# A minibinder interface on a Mor transcription activator domain

## The starting design and its pose

The starting design was a 79-residue helical minibinder directed at a Mor transcription activator domain-containing protein from Candidatus Hamiltonella defensa. All structures and binding effects described here were computed, and none was measured.

Target sequence: MFKGGFILPNLLQEMTDVLGPALTYKLGQSMGGARVYVPKKIQADDPLGLLLGGQDAERLCAHYAGNVLDLPSKYFFRAVRNHHIRQEYHSGTLTGSRADHLALKYGLSRRQVLNVVRQQCHFD

Starting binder sequence: MSDSEHELMVNAFLDVIVRAFERGDEKKIKKAIKRLRSFAKEENVKKSILKRAMNDFSDPIDEFSEENKELLKDIIRSQ

A model of the two together, with the target as the first chain:
Amino acid sequence: MFKGGFILPNLLQEMTDVLGPALTYKLGQSMGGARVYVPKKIQADDPLGLLLGGQDAERLCAHYAGNVLDLPSKYFFRAVRNHHIRQEYHSGTLTGSRADHLALKYGLSRRQVLNVVRQQCHFD
Amino acid sequence: MSDSEHELMVNAFLDVIVRAFERGDEKKIKKAIKRLRSFAKEENVKKSILKRAMNDFSDPIDEFSEENKELLKDIIRSQ
């Protein structure tokens, strides 16, 4: 399990380094929970090419060629995205424009970013 | 471990639980919940971190059996 695959936090960080946050979340929403084989060369009609676009699929391929990515669930991708949004929102010295910056970075609307930052806990 | 690292680990445990639920593997669900409980206790994970992570996973957790939801709530209450 751990020797033959990535530890979940490490895989997500590596994918984010390759694709950036917006595409990593998009991949997680589309393929979360799946085992994704990354071929040595990606063709434009491969599912990864159709999802990510040719350049981003090629970057992923260059990094993971020949590997099977055992992706965490789409909920894990969402949870980690939200965690980082909250961290970045609260760590800066500037407010007001931070939501717009994070919306662009994560491929969300400004409203979605604010909902993540202001989300109330409903577990008791 | 930092609070940020705690939250990422809790998210990873919850993912294992959710994936076990999606497969209908009750034994693995119980085992994974037990592992999360042990981690939270050993690392002294803050209650707020557990609440936030479970809130992010609320969609699938809402579909859990009442027994399994209660086991997760007990982890929060214990911290």

Binder helices 1 and 3 lay against the target helix carrying Tyr75 through Arg86. On helix 1, Ser4 and Glu7 hydrogen-bonded to target His83, Leu8 and Asn11 rested on the helix face, and Asp15 hydrogen-bonded to target Ser73. On helix 3, Phe57 lay against target Tyr75, Phe76 and Ala79, while Asp56 and Asp59 formed salt bridges with target Arg86 and Arg78, respectively. Binder Met54, Ser58 and Ile61 gathered around Phe123 in the target's C-terminal tail.

Each round altered the incumbent, meaning the best design up to that point. All changes were made in the binder.

## Helix 3 and the central helix face

In round 1, the predicted binding verdict on Lys51→Ala was neutral. The lysine, on helix 3, had rested against target Cys121, whereas alanine only grazed Cys121 and Phe123. Binder Asp56 also lost a hydrogen bond to target Asn82. The long side chain appeared dispensable in this setting, and the starting design remained the incumbent.

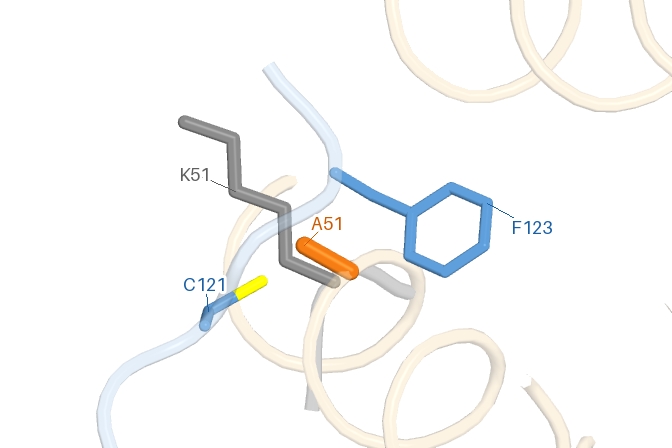
Lys51→Ala near target Cys121 and Phe123, with the old side chain gray, the new one orange and target residues blue, as in all close-ups. Each close-up shows one of several predicted models, with close polar atoms joined by dashes; the text counts only contacts that most of the models share.

In round 2, Asn11→Ile + Arg52→Gln + Ser58→Gln was predicted to be a large improvement. On helix 1, Ile11 kept the contacts with target Phe76 and Ala79 and added Val80, placing a hydrocarbon side chain on a nonpolar patch. On helix 3, Gln52 still touched target Arg86 but no longer held a positive charge beside it. Gln58 retained target Phe123 and also reached His122. Each change could plausibly have helped, although none was tested alone. All three were carried forward.

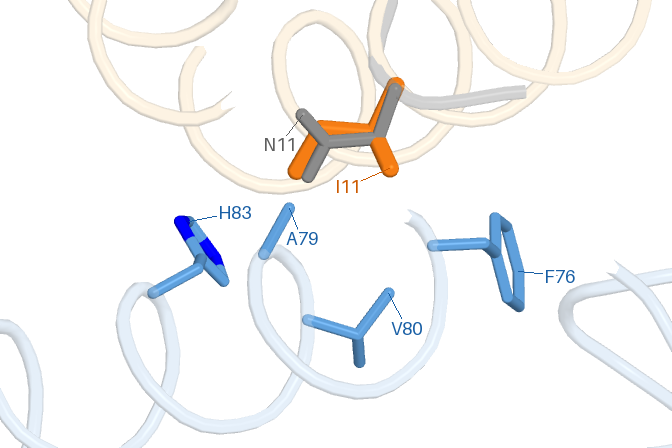
Asn11→Ile with target Phe76, Ala79, Val80 and His83.

In round 3, the Gln52→Tyr variant ranked below the incumbent for predicted binding. The tyrosine met target Ala79 instead of Arg86, and binder Met54 and Asn55 lost contacts with the target's tail. The bulky ring may have unsettled the seating of helix 3, so Gln52 stayed.

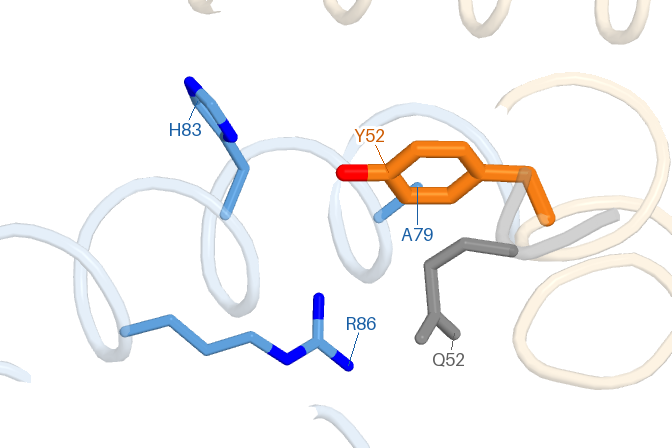
Gln52→Tyr with target Ala79, His83 and Arg86, the old binder overlaid on the new pose.

## Helix 1, from target His83 to Ser73

Round 4 tested Leu8→Ala, and the variant was predicted to bind far less strongly than the incumbent. Leucine had covered target Val80 and His83, while alanine kept no stable contact. The methyl group was probably too short to bury this surface, and the change was rejected.

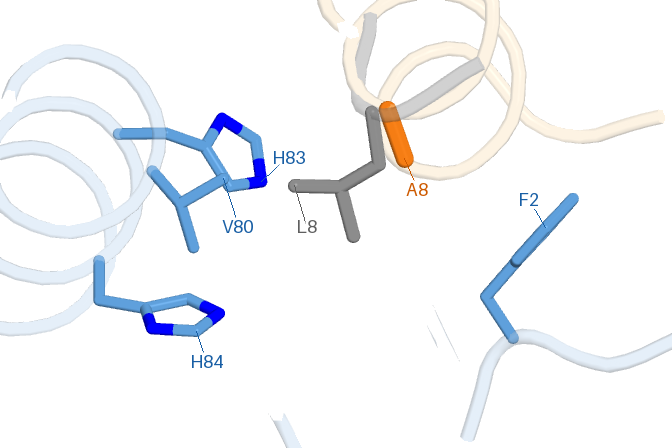
Leu8→Ala with target Phe2, Val80, His83 and His84.

For Ser4→Thr in round 5, the computed verdict was unfavorable. Serine had hydrogen-bonded to target His83, but threonine merely leaned against it. Both residues carry a hydroxyl, so the added methyl may have hindered the orientation needed for the bond. Ser4 was retained.

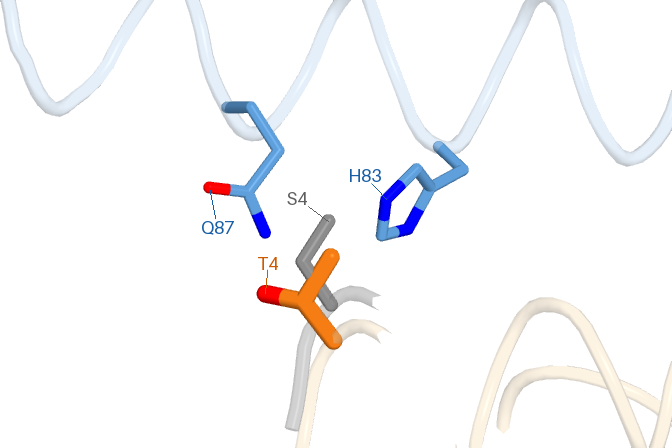
Ser4→Thr beside target His83 and Gln87.

Asp15→Phe, in round 6, emerged as a large predicted setback and was discarded. The aspartate had touched target Pro72 and Phe76 while hydrogen-bonding to both the side chain and the backbone of Ser73. Phenylalanine preserved the packing but could not make those bonds, and binder Val18 also lost target Tyr75. The site appeared to need a polar partner despite its nonpolar surroundings.

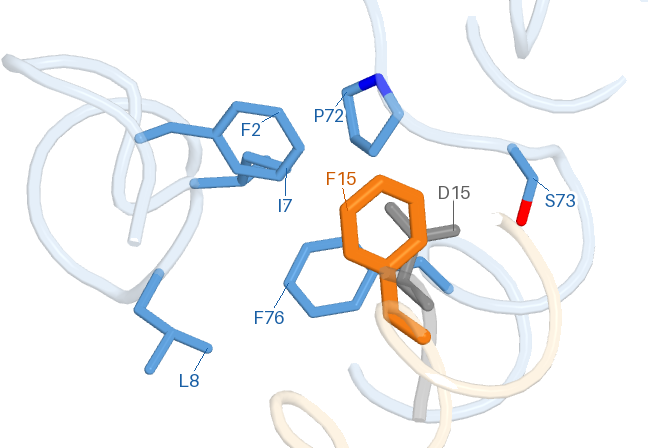
Asp15→Phe with target Pro72, Ser73, Phe76 and nearby N-terminal residues.

In round 7, Leu8→Phe + Phe13→Tyr + Val16→Ala ranked lower than the incumbent in predicted binding. Binder Phe8 kept target Val80 but exchanged His83 for Pro9, and Tyr13 lost the contact its predecessor had made with target Phe6. Position 16 had no lasting target contact in either form. The loss could not be assigned to a single change, and none was kept.

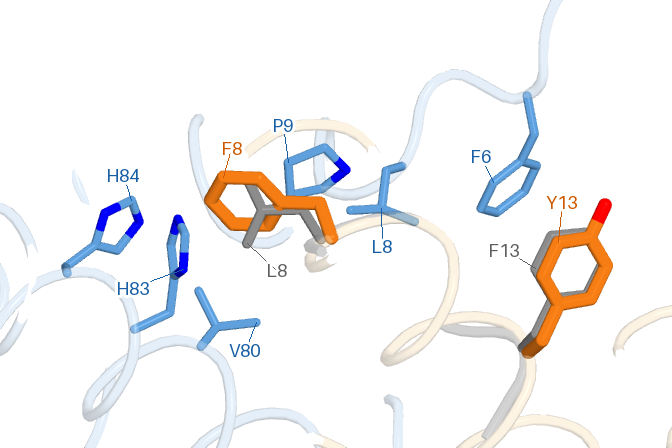
Leu8→Phe and Phe13→Tyr with target Phe6, Pro9, Val80, His83 and neighbors.

The round 8 variant, Glu7→Arg + Ala12→Tyr + Arg35→Thr, was expected to bind about as strongly as the incumbent. Arg7 still touched target His83 but gave up the glutamate's hydrogen bond to it and the salt bridge with target Arg86. Position 12 shifted from target Phe6 to Pro9, while position 35, on helix 2, stayed out of steady contact. New packing against the target's N-terminal segment may have offset the polar losses. The incumbent was unchanged.

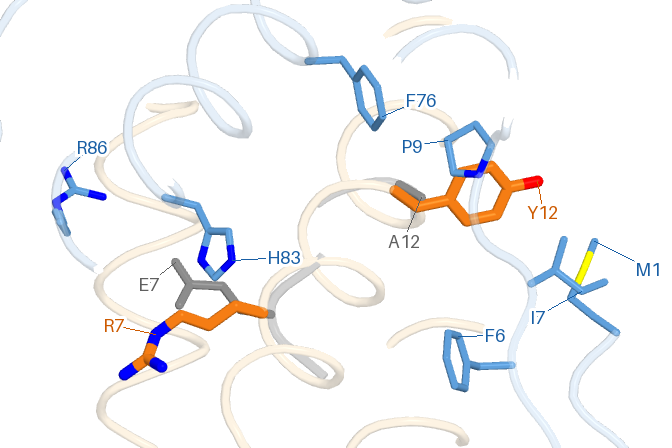
Ala12→Tyr and Glu7→Arg with target Phe6, Pro9, His83, Arg86 and neighbors.

## The flanks of the central patch

For Asp59→Glu in round 9, the predicted verdict was favorable. Both acids formed a salt bridge from helix 3 to target Arg78, so the contacts alone did not explain the gain. The extra methylene may have let the carboxylate meet the arginine with less strain. This variant became the incumbent.

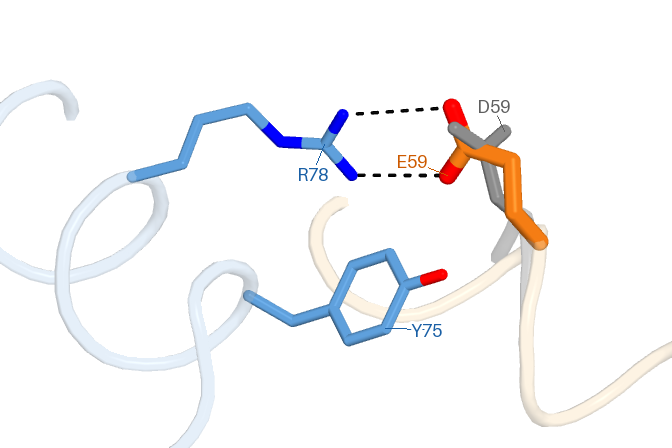
Asp59→Glu beside target Tyr75 and Arg78.

In round 10, Asp15→Leu was judged a likely setback for predicted binding and was not adopted. Like phenylalanine, leucine kept target Pro72 and Phe76 but forfeited the hydrogen bonds to Ser73. Because leucine is much closer to aspartate in shape, the result pointed to the missing polar bonds rather than bulk alone.

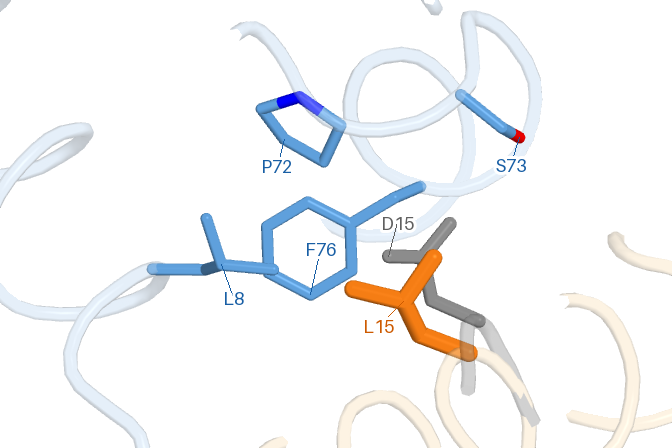
Asp15→Leu with target Leu8, Pro72, Ser73 and Phe76.

In round 11, Phe39→Asp + Lys51→Pro + Ile61→Met ranked far below the incumbent for computed binding. Pro51 touched target Cys121 in place of Phe123 and Asp124, while Met61 preserved the contact with Phe123. Position 39, on helix 2, had no stable target contact before or after. Proline can distort a helix, and a charge replacing an aromatic ring can disturb a fold, but these possibilities were not separated. The set was dropped.

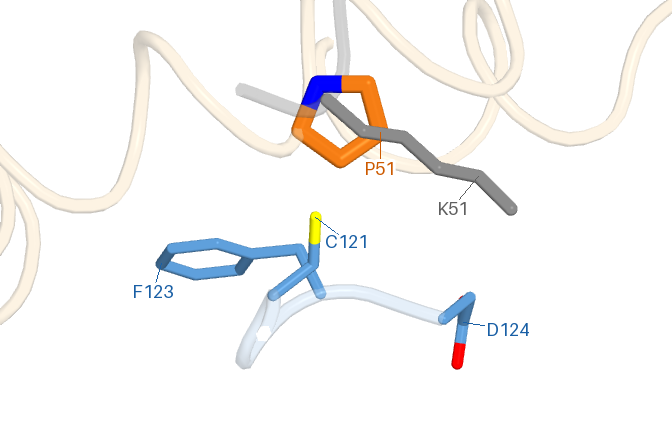
Lys51→Pro with target Cys121, Phe123 and Asp124.

Round 12 tested Met9→Ala, which was predicted to bind less strongly than the incumbent. From helix 1, methionine had reached Phe2 and Phe6 in the target's N-terminal segment, whereas alanine touched only Phe6. A side chain this short probably engaged too little of the segment, and the change was rejected.

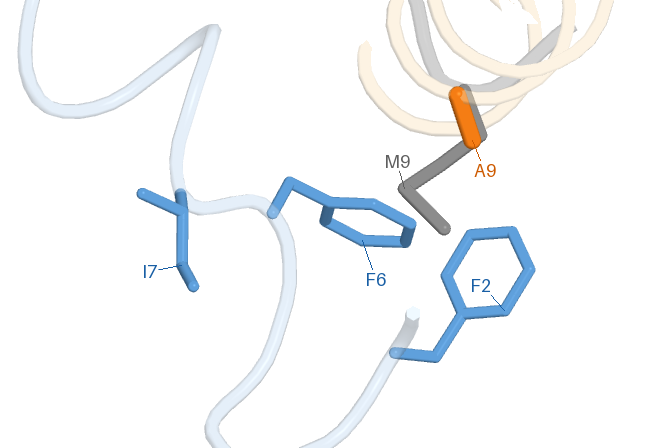
Met9→Ala near target Phe2, Phe6 and Ile7.

## The patch at target Tyr75, Phe76 and Ala79

For Phe57→Trp in round 13, the computed verdict was unfavorable. Tryptophan met the same target residues, Tyr75, Phe76 and Ala79, and binder Asn55 and Asp56 even gained hydrogen bonds. The contacts therefore did not account for the decline, although the larger ring system may have fitted less well. Phe57 stayed.

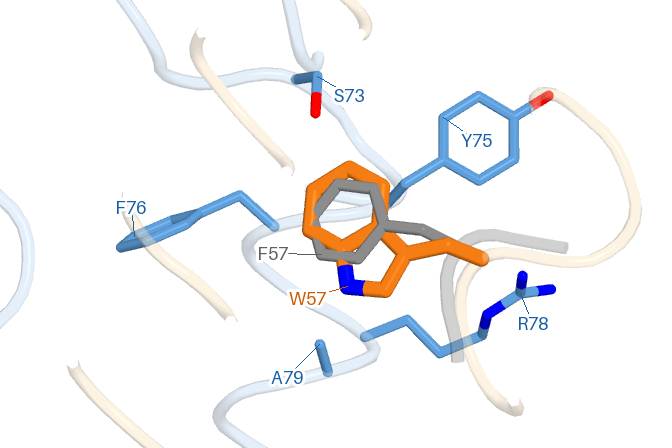
Phe57→Trp with target Ser73, Tyr75, Phe76, Arg78 and Ala79.

Phe57→Lys, in round 14, was predicted to be a large setback. Lysine held only target Tyr75, giving up Phe76 and Ala79. A flexible, charged chain was presumably a poor cover for this nonpolar patch, and it was not kept.

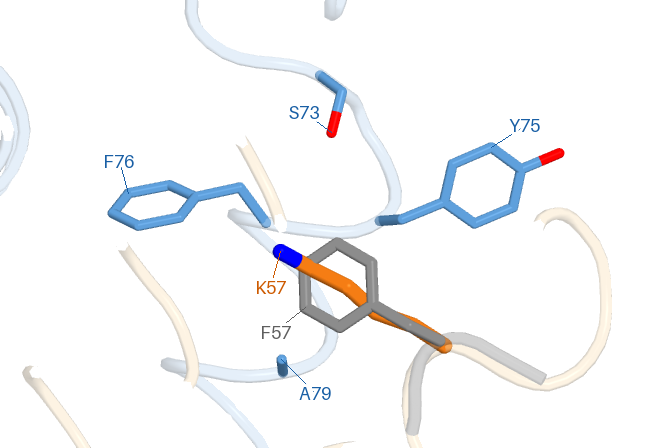
Phe57→Lys with target Ser73, Tyr75, Phe76 and Ala79.

In round 15, the Phe57→Tyr variant ranked about level with the incumbent for predicted binding. Tyrosine lay against target Tyr75 and Ala79 and hydrogen-bonded to the backbone of Phe76 instead of packing on that residue. Together, these rounds suggested that a single aromatic ring suited the site. The incumbent kept Phe57.

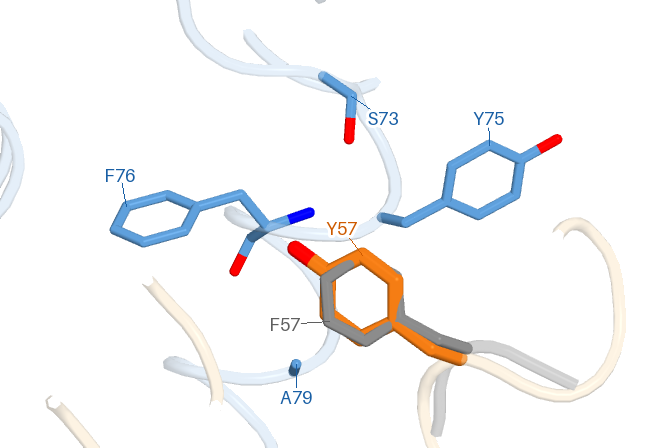
Phe57→Tyr with target Ser73, Tyr75, Phe76 and Ala79.

## The target's terminal segments

The round 16 variant, Glu42→Leu, was expected to bind about as strongly as the incumbent. The glutamate, on helix 2, had touched target Met1, while leucine made no persistent contact. This peripheral interaction seemed to contribute little, and Glu42 remained.

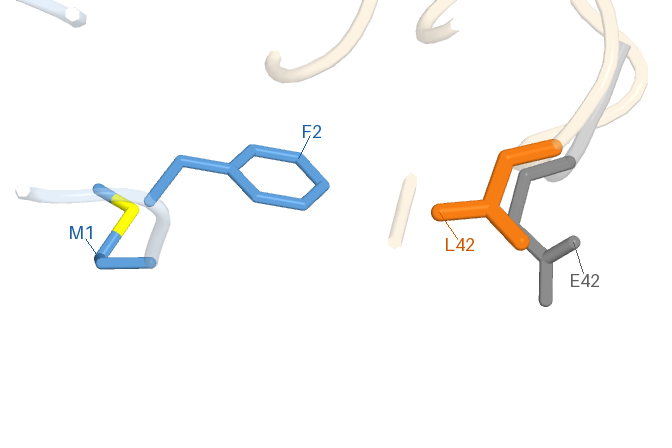
Glu42→Leu near target Met1 and Phe2.

For Lys51→Tyr in round 17, the predicted verdict was unfavorable. Tyrosine kept target Phe123 and traded Asp124 for Cys121, while binder Lys73 picked up Asp124. These contacts gave no clear cause. Since alanine had been tolerated in the starting design, the ring's bulk was a likelier explanation than the loss of charge. Lys51 was retained.

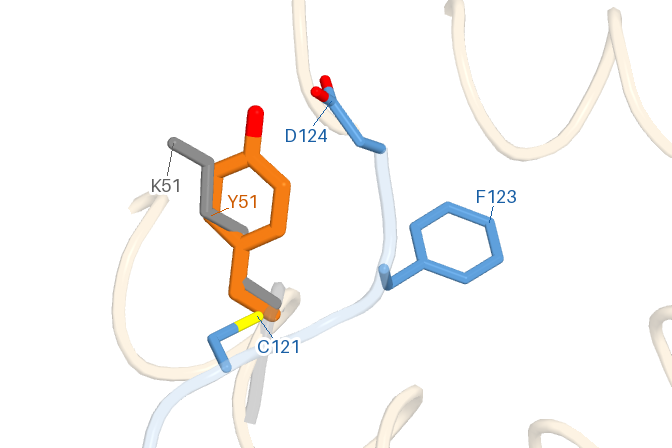
Lys51→Tyr with target Cys121, Phe123 and Asp124.

In round 18, Met9→Glu was predicted to be an improvement. Glutamate gave up target Phe2 but lay against Phe6 and Ile7 and hydrogen-bonded to the backbone of both. A carboxylate can accept bonds from exposed backbone NH groups, so it probably secured this loop better than methionine did, with a reach that alanine lacked. This variant became the incumbent.

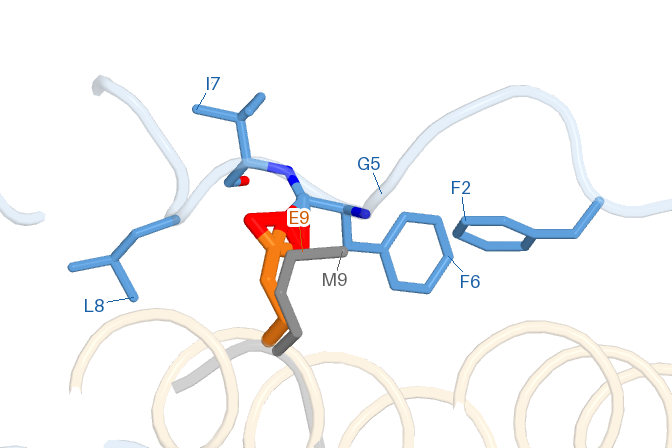
Met9→Glu with target Phe2, Gly5, Phe6, Ile7 and Leu8.

In round 19, the Phe13→Lys variant ranked about equally with the incumbent for predicted binding. The helix 1 phenylalanine had touched target Phe6, and lysine made no stable contact. That ring contact appeared to matter little in this background, and the incumbent stood.

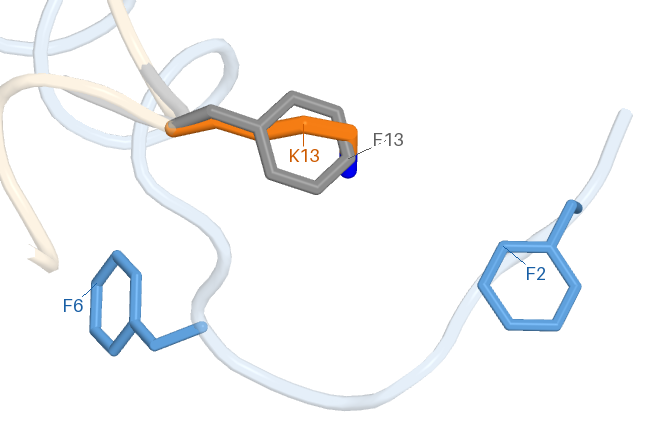
Phe13→Lys near target Phe2 and Phe6.

## The resulting complex

The best design overall was the round 18 variant, carrying Met9→Glu + Asn11→Ile + Arg52→Gln + Ser58→Gln + Asp59→Glu. It ranked far above the start for predicted binding, and its interface was modelled with confidence.

Final binder sequence: MSDSEHELEVIAFLDVIVRAFERGDEKKIKKAIKRLRSFAKEENVKKSILKQAMNDFQEPIDEFSEENKELLKDIIRSQ

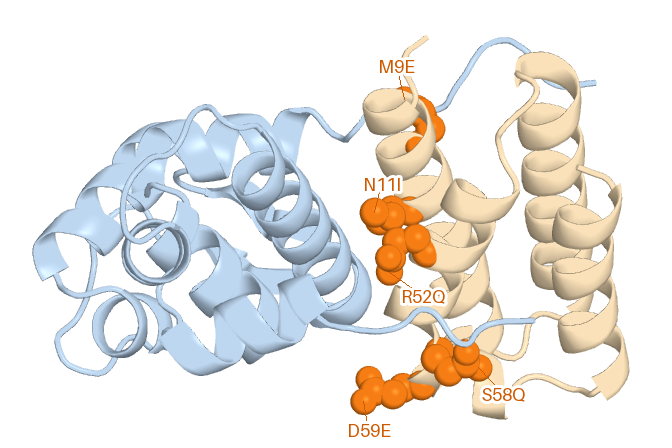
The whole final complex, with the target pale blue, the binder pale orange and side chains that differ from the start shown as orange spheres.

## What the target wants from a binder

The predictions favored nonpolar coverage of the target helix, with side chains of the right size: leucine at binder position 8 over target Val80 and His83, and phenylalanine or tyrosine at position 57 beside target Tyr75, Phe76 and Ala79. Ile11 extended this coverage, although its benefit was seen only together with Gln52 and Gln58. In the tail, target Phe123 remained surrounded by binder Met54, Gln58, Ile61 and Ile76.

Around that center, the predictions favored well-placed polar groups: binder Ser4 for target His83, Asp15 for Ser73, Glu59 for Arg78, and Glu9 for the backbone of Phe6 and Ile7. Target Arg86 was met by the acids Glu7 and Asp56 and the uncharged Gln52, though the need for Glu7 was not established. Binder positions 13 and 42 tolerated the single changes tested.

The computed results argued against alanine at binder positions 8 and 9, threonine at 4, tyrosine at 51 or 52, and tryptophan or lysine at 57. They also consistently disfavored trading the hydrogen bonds of Asp15 for a nonpolar side chain.